Designing a minibinder against a Halonotius CARDB domain-containing protein

Target sequence, possibly a single domain of the protein: MPLASQTQQSSTTPEQTCTDALLLRNYEGATAVSIDIVVSDDGQPVHETTVTLDPLTIESVDLPIAPGEYCVTATIDQSQAEATCTLSDEPTALAFVEAGNGVVSVVDEAY

Starting minibinder, 79 residues: QLSVEEAKEIIREVLEEIGDEELKKLLKAYANSKDKKEKKKILRKLMRGILKKSNKKYPSPEYDRKIRKAFKALAKANQ

Structure prediction before any mutation:
Amino acid sequence: MPLASQTQQSSTTPEQTCTDALLLRNYEGATAVSIDIVVSDDGQPVHETTVTLDPLTIESVDLPIAPGEYCVTATIDQSQAEATCTLSDEPTALAFVEAGNGVVSVVDEAY
Amino acid sequence: QLSVEEAKEIIREVLEEIGDEELKKLLKAYANSKDKKEKKKILRKLMRGILKKSNKKYPSPEYDRKIRKAFKALAKANQ
Repeated sequence: MPLASQTQQSSTTPEQTCTDALLLRNYEGATAVSIDIVVSDDGQPVHETTVTLDPLTIESVDLPIAPGEYCVTATIDQSQAEATCTLSDEPTALAFVEAGNGVVSVVDEAY
Repeated sequence: QLSVEEAKEIIREVLEEIGDEELKKLLKAYANSKDKKEKKKILRKLMRGILKKSNKKYPSPEYDRKIRKAFKALAKANQ
């Protein structure tokens, strides 16, 4: 393949994406929150992102990973939580990160 | 334990409170679909859309759990 000598190695091959794999909730009534998310597979970080949520919002995160079981670690200023979550696009998969009142939690509600 | 009919009624009521016509169309499409894979995709879109909009309008963990229980019942019925 002719190269434009751009970033031919930045993306390797077709990757899978879990659409709306993780929901993030800020249940504070007046305070925005920034949540640092690390998704790990067998102890190895495979994806990291930070999301700032306005008061009383839920946002979803697409993850560039294959559906599967992962450790989701969420961090806010003075709180960190983690849980093993099944991340997939099945309708029964529902992994939730909730933040408010200085506390963060990670809950896997897969059915 | 919610029946499918109870779950549908809960979701219908929430949609009337939200007033979002796109989500109402998704519920109708779910009810009219006979393709199991299509129903799963619609259900996922519907659940996430309702949760996002209801939390802004009615930020209650109890209300949120009620909605999630309704979707769990529908998901089991679709399997």

The site on this CARDB domain-containing protein spans strands and loops. The target's Leu23, Ile58, Leu94 and Phe96 offer nonpolar surface, accompanied by acidic Asp20, Asp89, Glu90, Glu98 and Glu109 and basic Arg25. The binder meets them mainly with helices 3 and 4.

All structures and effects on binding described here are computed, not measured. Each step alters the best design so far, called the reference, and its changes carry forward only if the result outperforms it.

Step 1. P59S/K72R changes a loop proline resting on the target's Leu56 and a helix 4 lysine lying against its Tyr111. The prediction is about level, so the starting design remains the reference. Arg72 adds a salt bridge to target Glu109, while Ser59 only grazes Leu56. A gain and a loss may cancel, or neither may matter much.

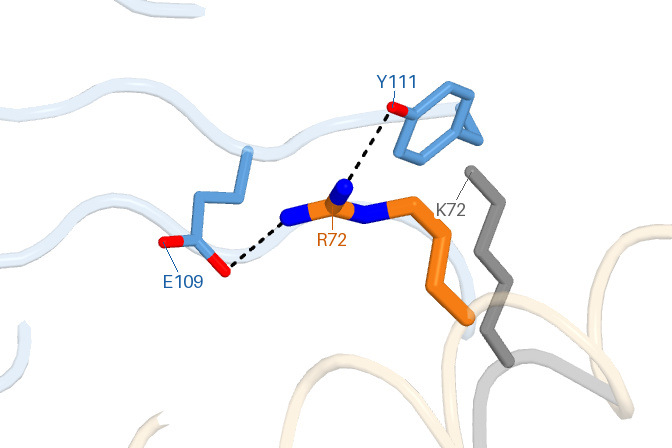
K72R beside target Glu109 and Tyr111, with the old side chain gray, the new one orange and target residues blue. In every panel, a dashed line is a polar contact in that particular model; only those that persist from model to model count as bonds in the text.

Step 2. D64V removes a helix 4 aspartate that sits near a like charge, the target's Glu98. The calculation has no real preference, and the reference stays. Val64 makes only glancing contact with target Arg25 and Phe96, and binder Arg68 leaves Phe96, which may offset any relief from repulsion.

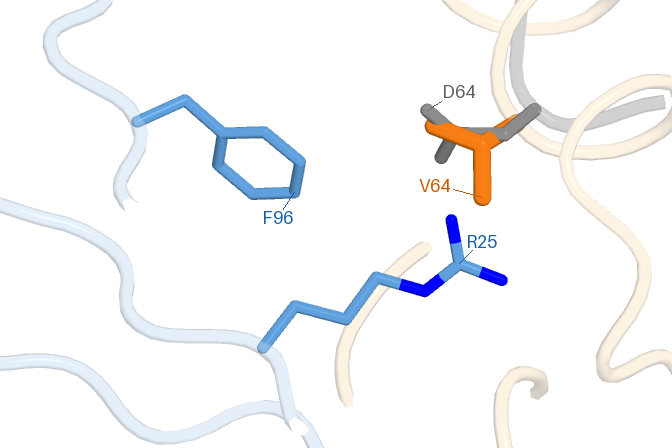
D64V with target Arg25 and Phe96.

Step 3. K40R/N55V alters helix 3, where Lys40 pairs with target Glu90 and Asn55 hydrogen-bonds to target Arg25 and the Leu56 backbone. The variant roughly ties in silico and is not kept. Arg40 loses the salt bridge, and Val55 leans on target Arg25, Leu56 and Ile58, perhaps making up in packing for the missing polar bonds.

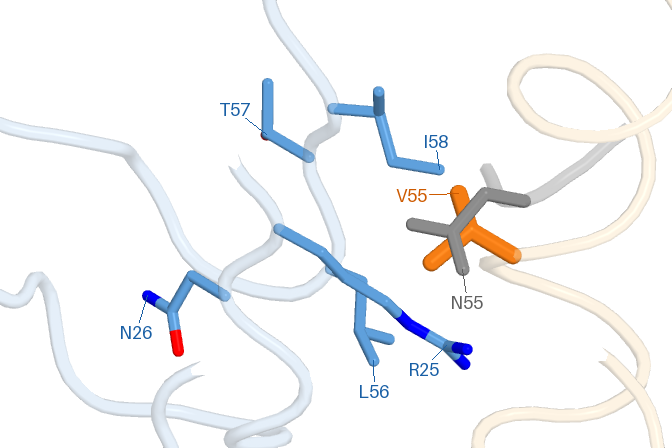
N55V among target Arg25, Leu56 and Ile58.

Step 4. K72F puts an aromatic ring in place of the lysine touching target Tyr111. Predicted binding is essentially unchanged, and so is the reference. Phe72 lies against the target's Thr92, Leu94, Glu109 and Ala110 instead, apparently an even trade despite the broader contact.

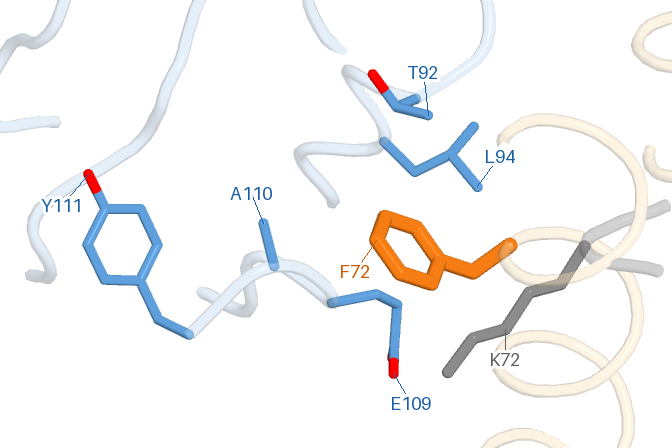
K72F with target Thr92, Leu94, Glu109, Ala110 and Tyr111.

Step 5. R48K/N55A replaces two helix 3 residues: Arg48, which hydrogen-bonds to the target backbone at Asp20 and Ala93, and Asn55, which bonds to target Arg25 and Leu56. The pair comes out ahead in the prediction and becomes the reference. Lys48 forms a salt bridge with Asp20, and the backbones of binder Ala55 and Tyr58 bond to Arg25. The binder's Leu51 and Pro61 also reach target Ile58 and Tyr27, respectively. A smaller residue at 55 may let the helix settle closer, though either change could be responsible.

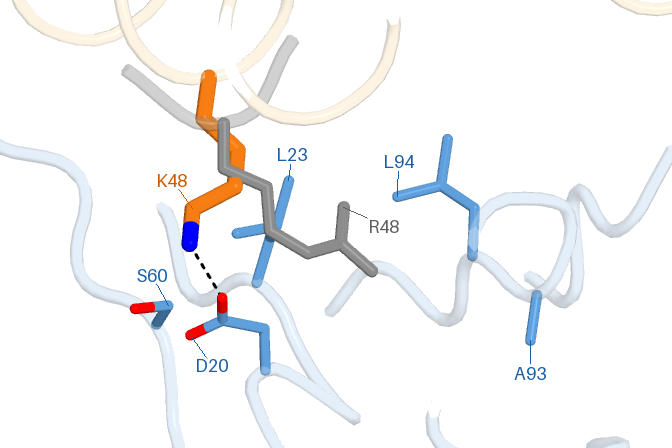
R48K near target Asp20, Leu23 and Ala93.

Step 6. P61L swaps the proline early in helix 4 that touches target Tyr27. It underperforms in silico and is dropped. Leu61 still touches Tyr27, so the contacts offer no explanation. Proline's rigidity may help shape the start of the helix.

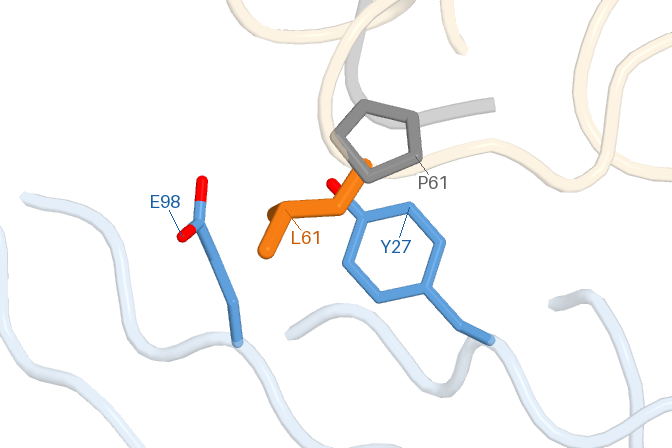
P61L with target Tyr27 and Glu98.

Step 7. L51V shortens the helix 3 leucine that meets target Ile58. Predicted binding is far weaker, and leucine stays. The binder can no longer be placed reliably on the target. Valine has less reach and, branching close to the backbone, suits helices less well, and either could contribute.

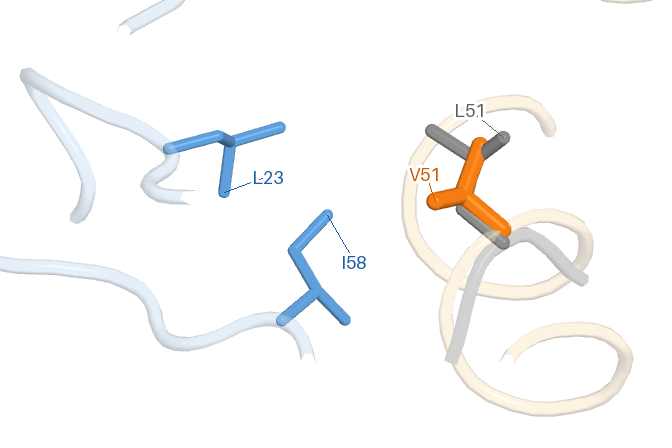
L51V beside target Leu23 and Ile58.

Step 8. A55F/P61K changes the alanine whose backbone bonds to target Arg25 and the proline against target Tyr27. The calculation disfavors the pair, leaving the reference in place. Phe55 contacts target Arg25, Tyr27 and Leu56, and Lys61 still meets Tyr27, but binder Asp64 loses its hydrogen bond to that tyrosine. The bulky ring may shift the binder, or losing the proline may be costly enough, as step 6 suggests.

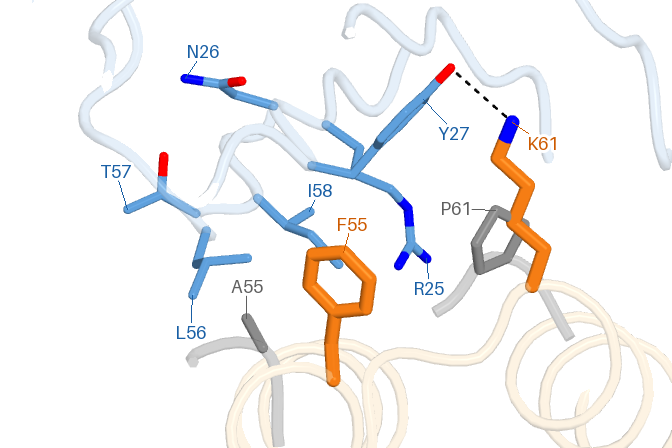
A55F/P61K with target Arg25, Tyr27, Leu56 and Ile58.

Step 9. K56L/Y58E replaces the binder's Lys56, which lies against the target's Leu56 from helix 3, and its loop residue Tyr58, whose backbone bonds to target Arg25. This design comes out behind in the prediction and is set aside. Neither new residue holds a lasting contact, and binder Ala55 loses its bond to Arg25, suggesting that this end of the helix loosens.

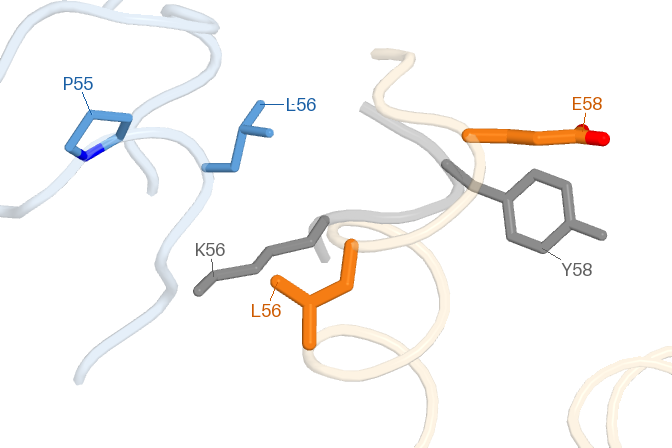
K56L/Y58E near target Pro55 and Leu56.

Step 10. M47G/A55V changes helix 3 at Met47, which touches target Leu94, and at Ala55, bonded to target Arg25. The variant underperforms by a wide margin in silico and is discarded. No dependable bound arrangement emerges. Valine at 55 is tolerated in step 3, so suspicion falls on glycine, which removes a side chain and tends to destabilize helices, but neither change is tested alone.

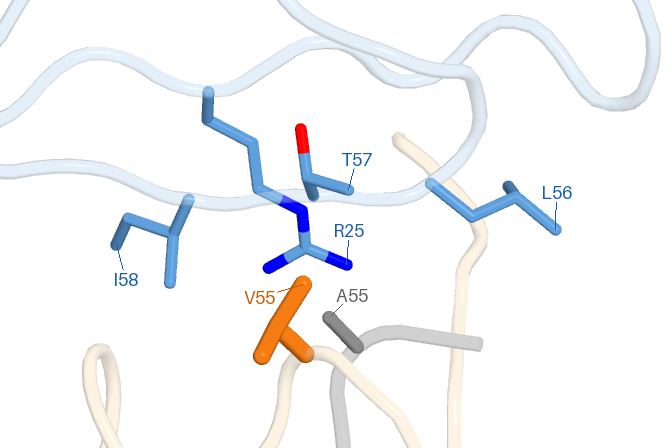
A55V among target Arg25, Leu56, Thr57 and Ile58.

Step 11. K56E/N78S reverses the charge of the lysine on target Leu56 and alters a helix 4 asparagine with no persistent target contact. Predicted binding is weaker, so the reference holds. Neither Glu56 nor Ser78 engages the target steadily, and binder Ala55 and Tyr58 lose their bonds to target Arg25. The resemblance to step 9 suggests that Lys56 helps seat this region.

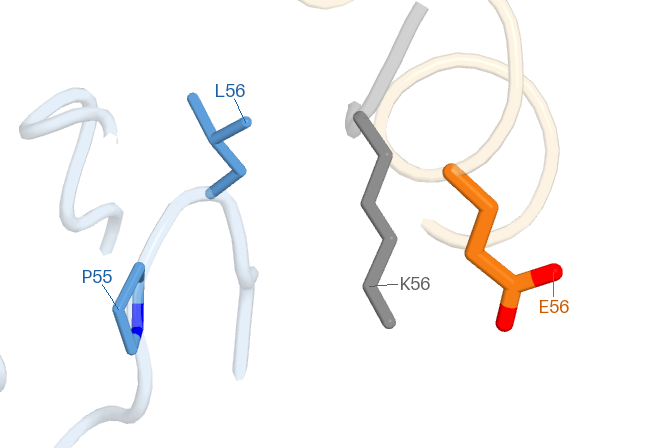
K56E beside target Pro55 and Leu56.

Step 12. L51F/A55D enlarges the leucine touching target Ile58 and puts an acid at the alanine bonded to target Arg25. The combination is heavily disfavored by the calculation and goes no further. The binder's placement is too uncertain to read contacts from. Crowding by the ring or the cost of burying a charge are both plausible causes.

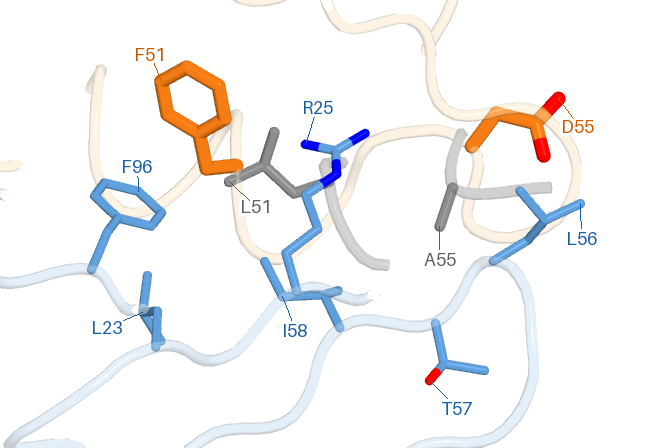
L51F/A55D with target Leu23, Arg25, Ile58 and Phe96.

Step 13. M47R exchanges the helix 3 methionine on target Leu94 for arginine. It comes out far ahead in the prediction and is the new reference. Arg47 keeps the Leu94 contact and hydrogen-bonds to the target backbone at Pro91 and Ala93. Binder Ala55 gains contact with target Thr57 and Ile58, although binder Leu51 leaves Ile58 and binder Tyr58 loses its backbone bond. Arginine probably suits this spot because its long stem packs like methionine while its tip donates hydrogen bonds to backbone carbonyls.

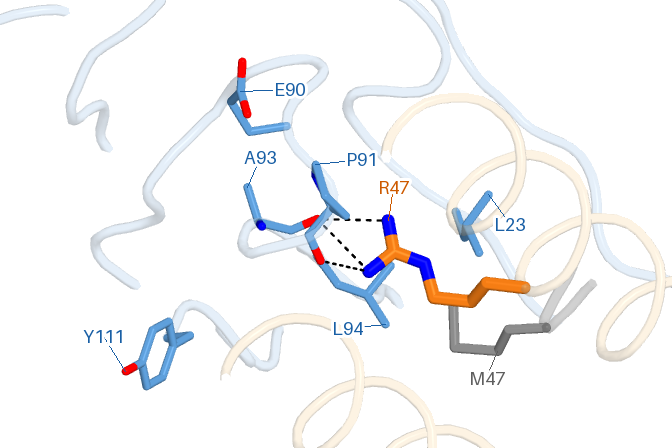
M47R near target Pro91, Ala93 and Leu94.

Step 14. S54A/R68L changes Ser54 in helix 3, which has no regular target partner, and Arg68 in helix 4, which touches target Leu94 and Phe96 and pairs with Glu109. The design outperforms the reference in silico and replaces it. Leu68 gives up the salt bridge and nestles among target Leu23, Leu94 and Phe96, a patch that likely prefers a nonpolar partner. Ala54 makes no steady contact but might stabilize its helix, so the credit cannot be divided.

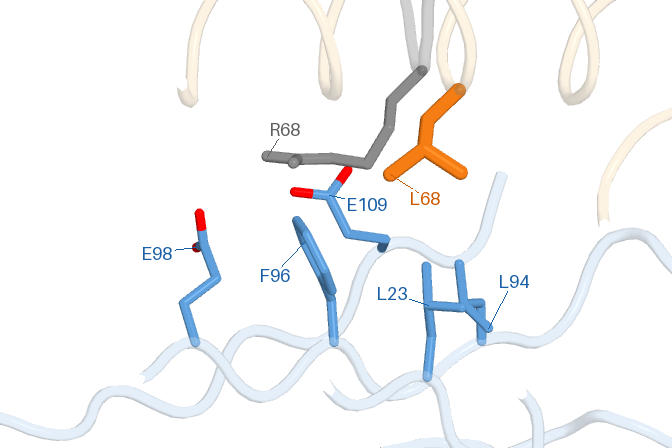
R68L with target Leu23, Leu94, Phe96 and Glu109.

Step 15. R65F/K72E removes two positive charges from helix 4: Arg65 pairs with target Glu98 and Glu109, and Lys72 with Glu109. Binding is predicted to be much weaker, and both changes are rejected. Phe65 still touches target Phe96 and Glu109, and Glu72 moves to target Leu94, but the salt bridges are gone. Position 72 tolerates losing its charge in step 4, on an earlier reference, so the loss of Arg65 or repulsion of the new glutamate seems the likelier cause.

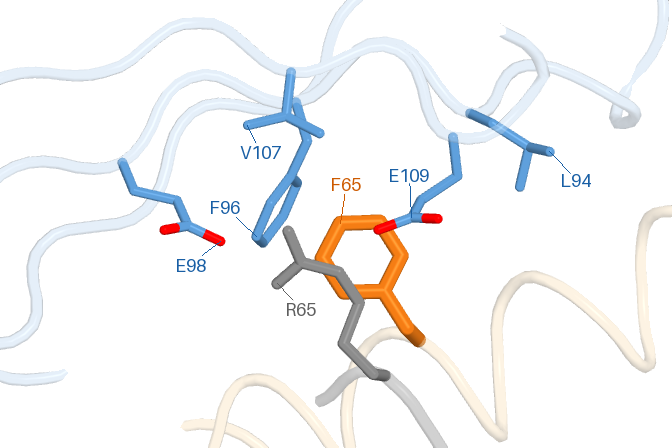
R65F beside target Phe96, Glu98 and Glu109.

Step 16. K48R/L68R restores two starting arginines, replacing the lysine paired with target Asp20 and the leucine on target Leu23, Leu94 and Phe96. The result falls far behind in the prediction, and the reference stands. Arg48 retains the Asp20 salt bridge, while Arg68 regains Glu109 but loses Leu23. Binder Arg47 also loses a bond to the Asp20 backbone. Poorer nonpolar packing at 68 and disturbance around 48 may both contribute.

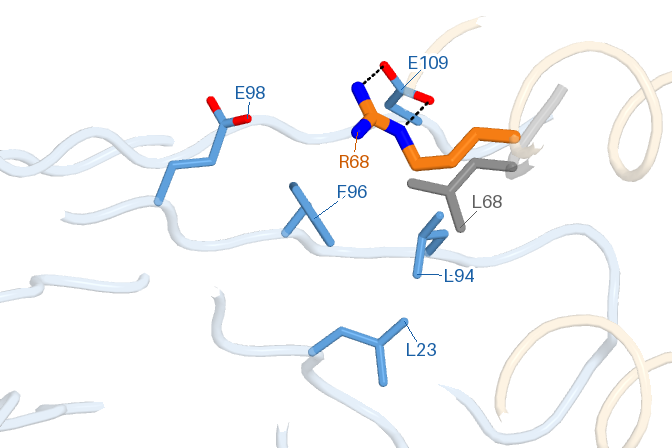
L68R among target Leu23, Leu94, Phe96 and Glu109.

The best design overall comes from step 14 and carries M47R/R48K/S54A/N55A/R68L. It far outperforms the start in silico, and its interface is predicted with confidence.

Final sequence: QLSVEEAKEIIREVLEEIGDEELKKLLKAYANSKDKKEKKKILRKLRKGILKKAAKKYPSPEYDRKILKAFKALAKANQ

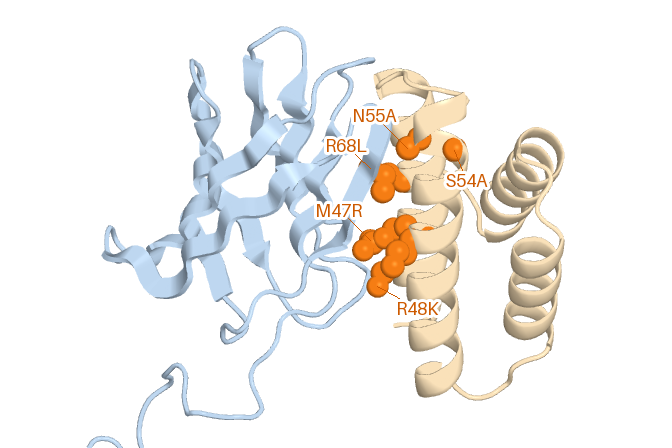
The final complex, with the target pale blue, the binder pale orange and side chains that differ from the start as orange spheres.

The predictions favor a binder with a nonpolar center flanked by positive charges. On helix 3, Lys40, Arg44, Lys48 and Lys52 form salt bridges with the target's acids, which here are Asp89, Glu90, Asp20 and Glu59. Arginine at binder position 47, able to reach the target backbone, is the only gain traced to a single change. On helix 4, Arg65 and Lys72 complement the target's Glu98 and Glu109.

In the center, the calculations favor leucine at binder positions 51 and 68, together covering target Leu23, Ile58, Leu94 and Phe96. Near target Arg25, Tyr27 and Leu56, they favor a binder with small alanine at 55, lysine at 56 and proline at 61. The preferences at 48, 55, 56, 65 and 68 rest on paired changes and are less certain.

The predictions argue against shortening the binder's Leu51 or replacing its Pro61. More tentatively, they discourage glycine at 47, a ring at 51, bulk or negative charge at 55, and a more acidic helix 4 face. Extra contacts alone do not ensure stronger predicted binding: the favored design matches each side chain to the chemistry it faces.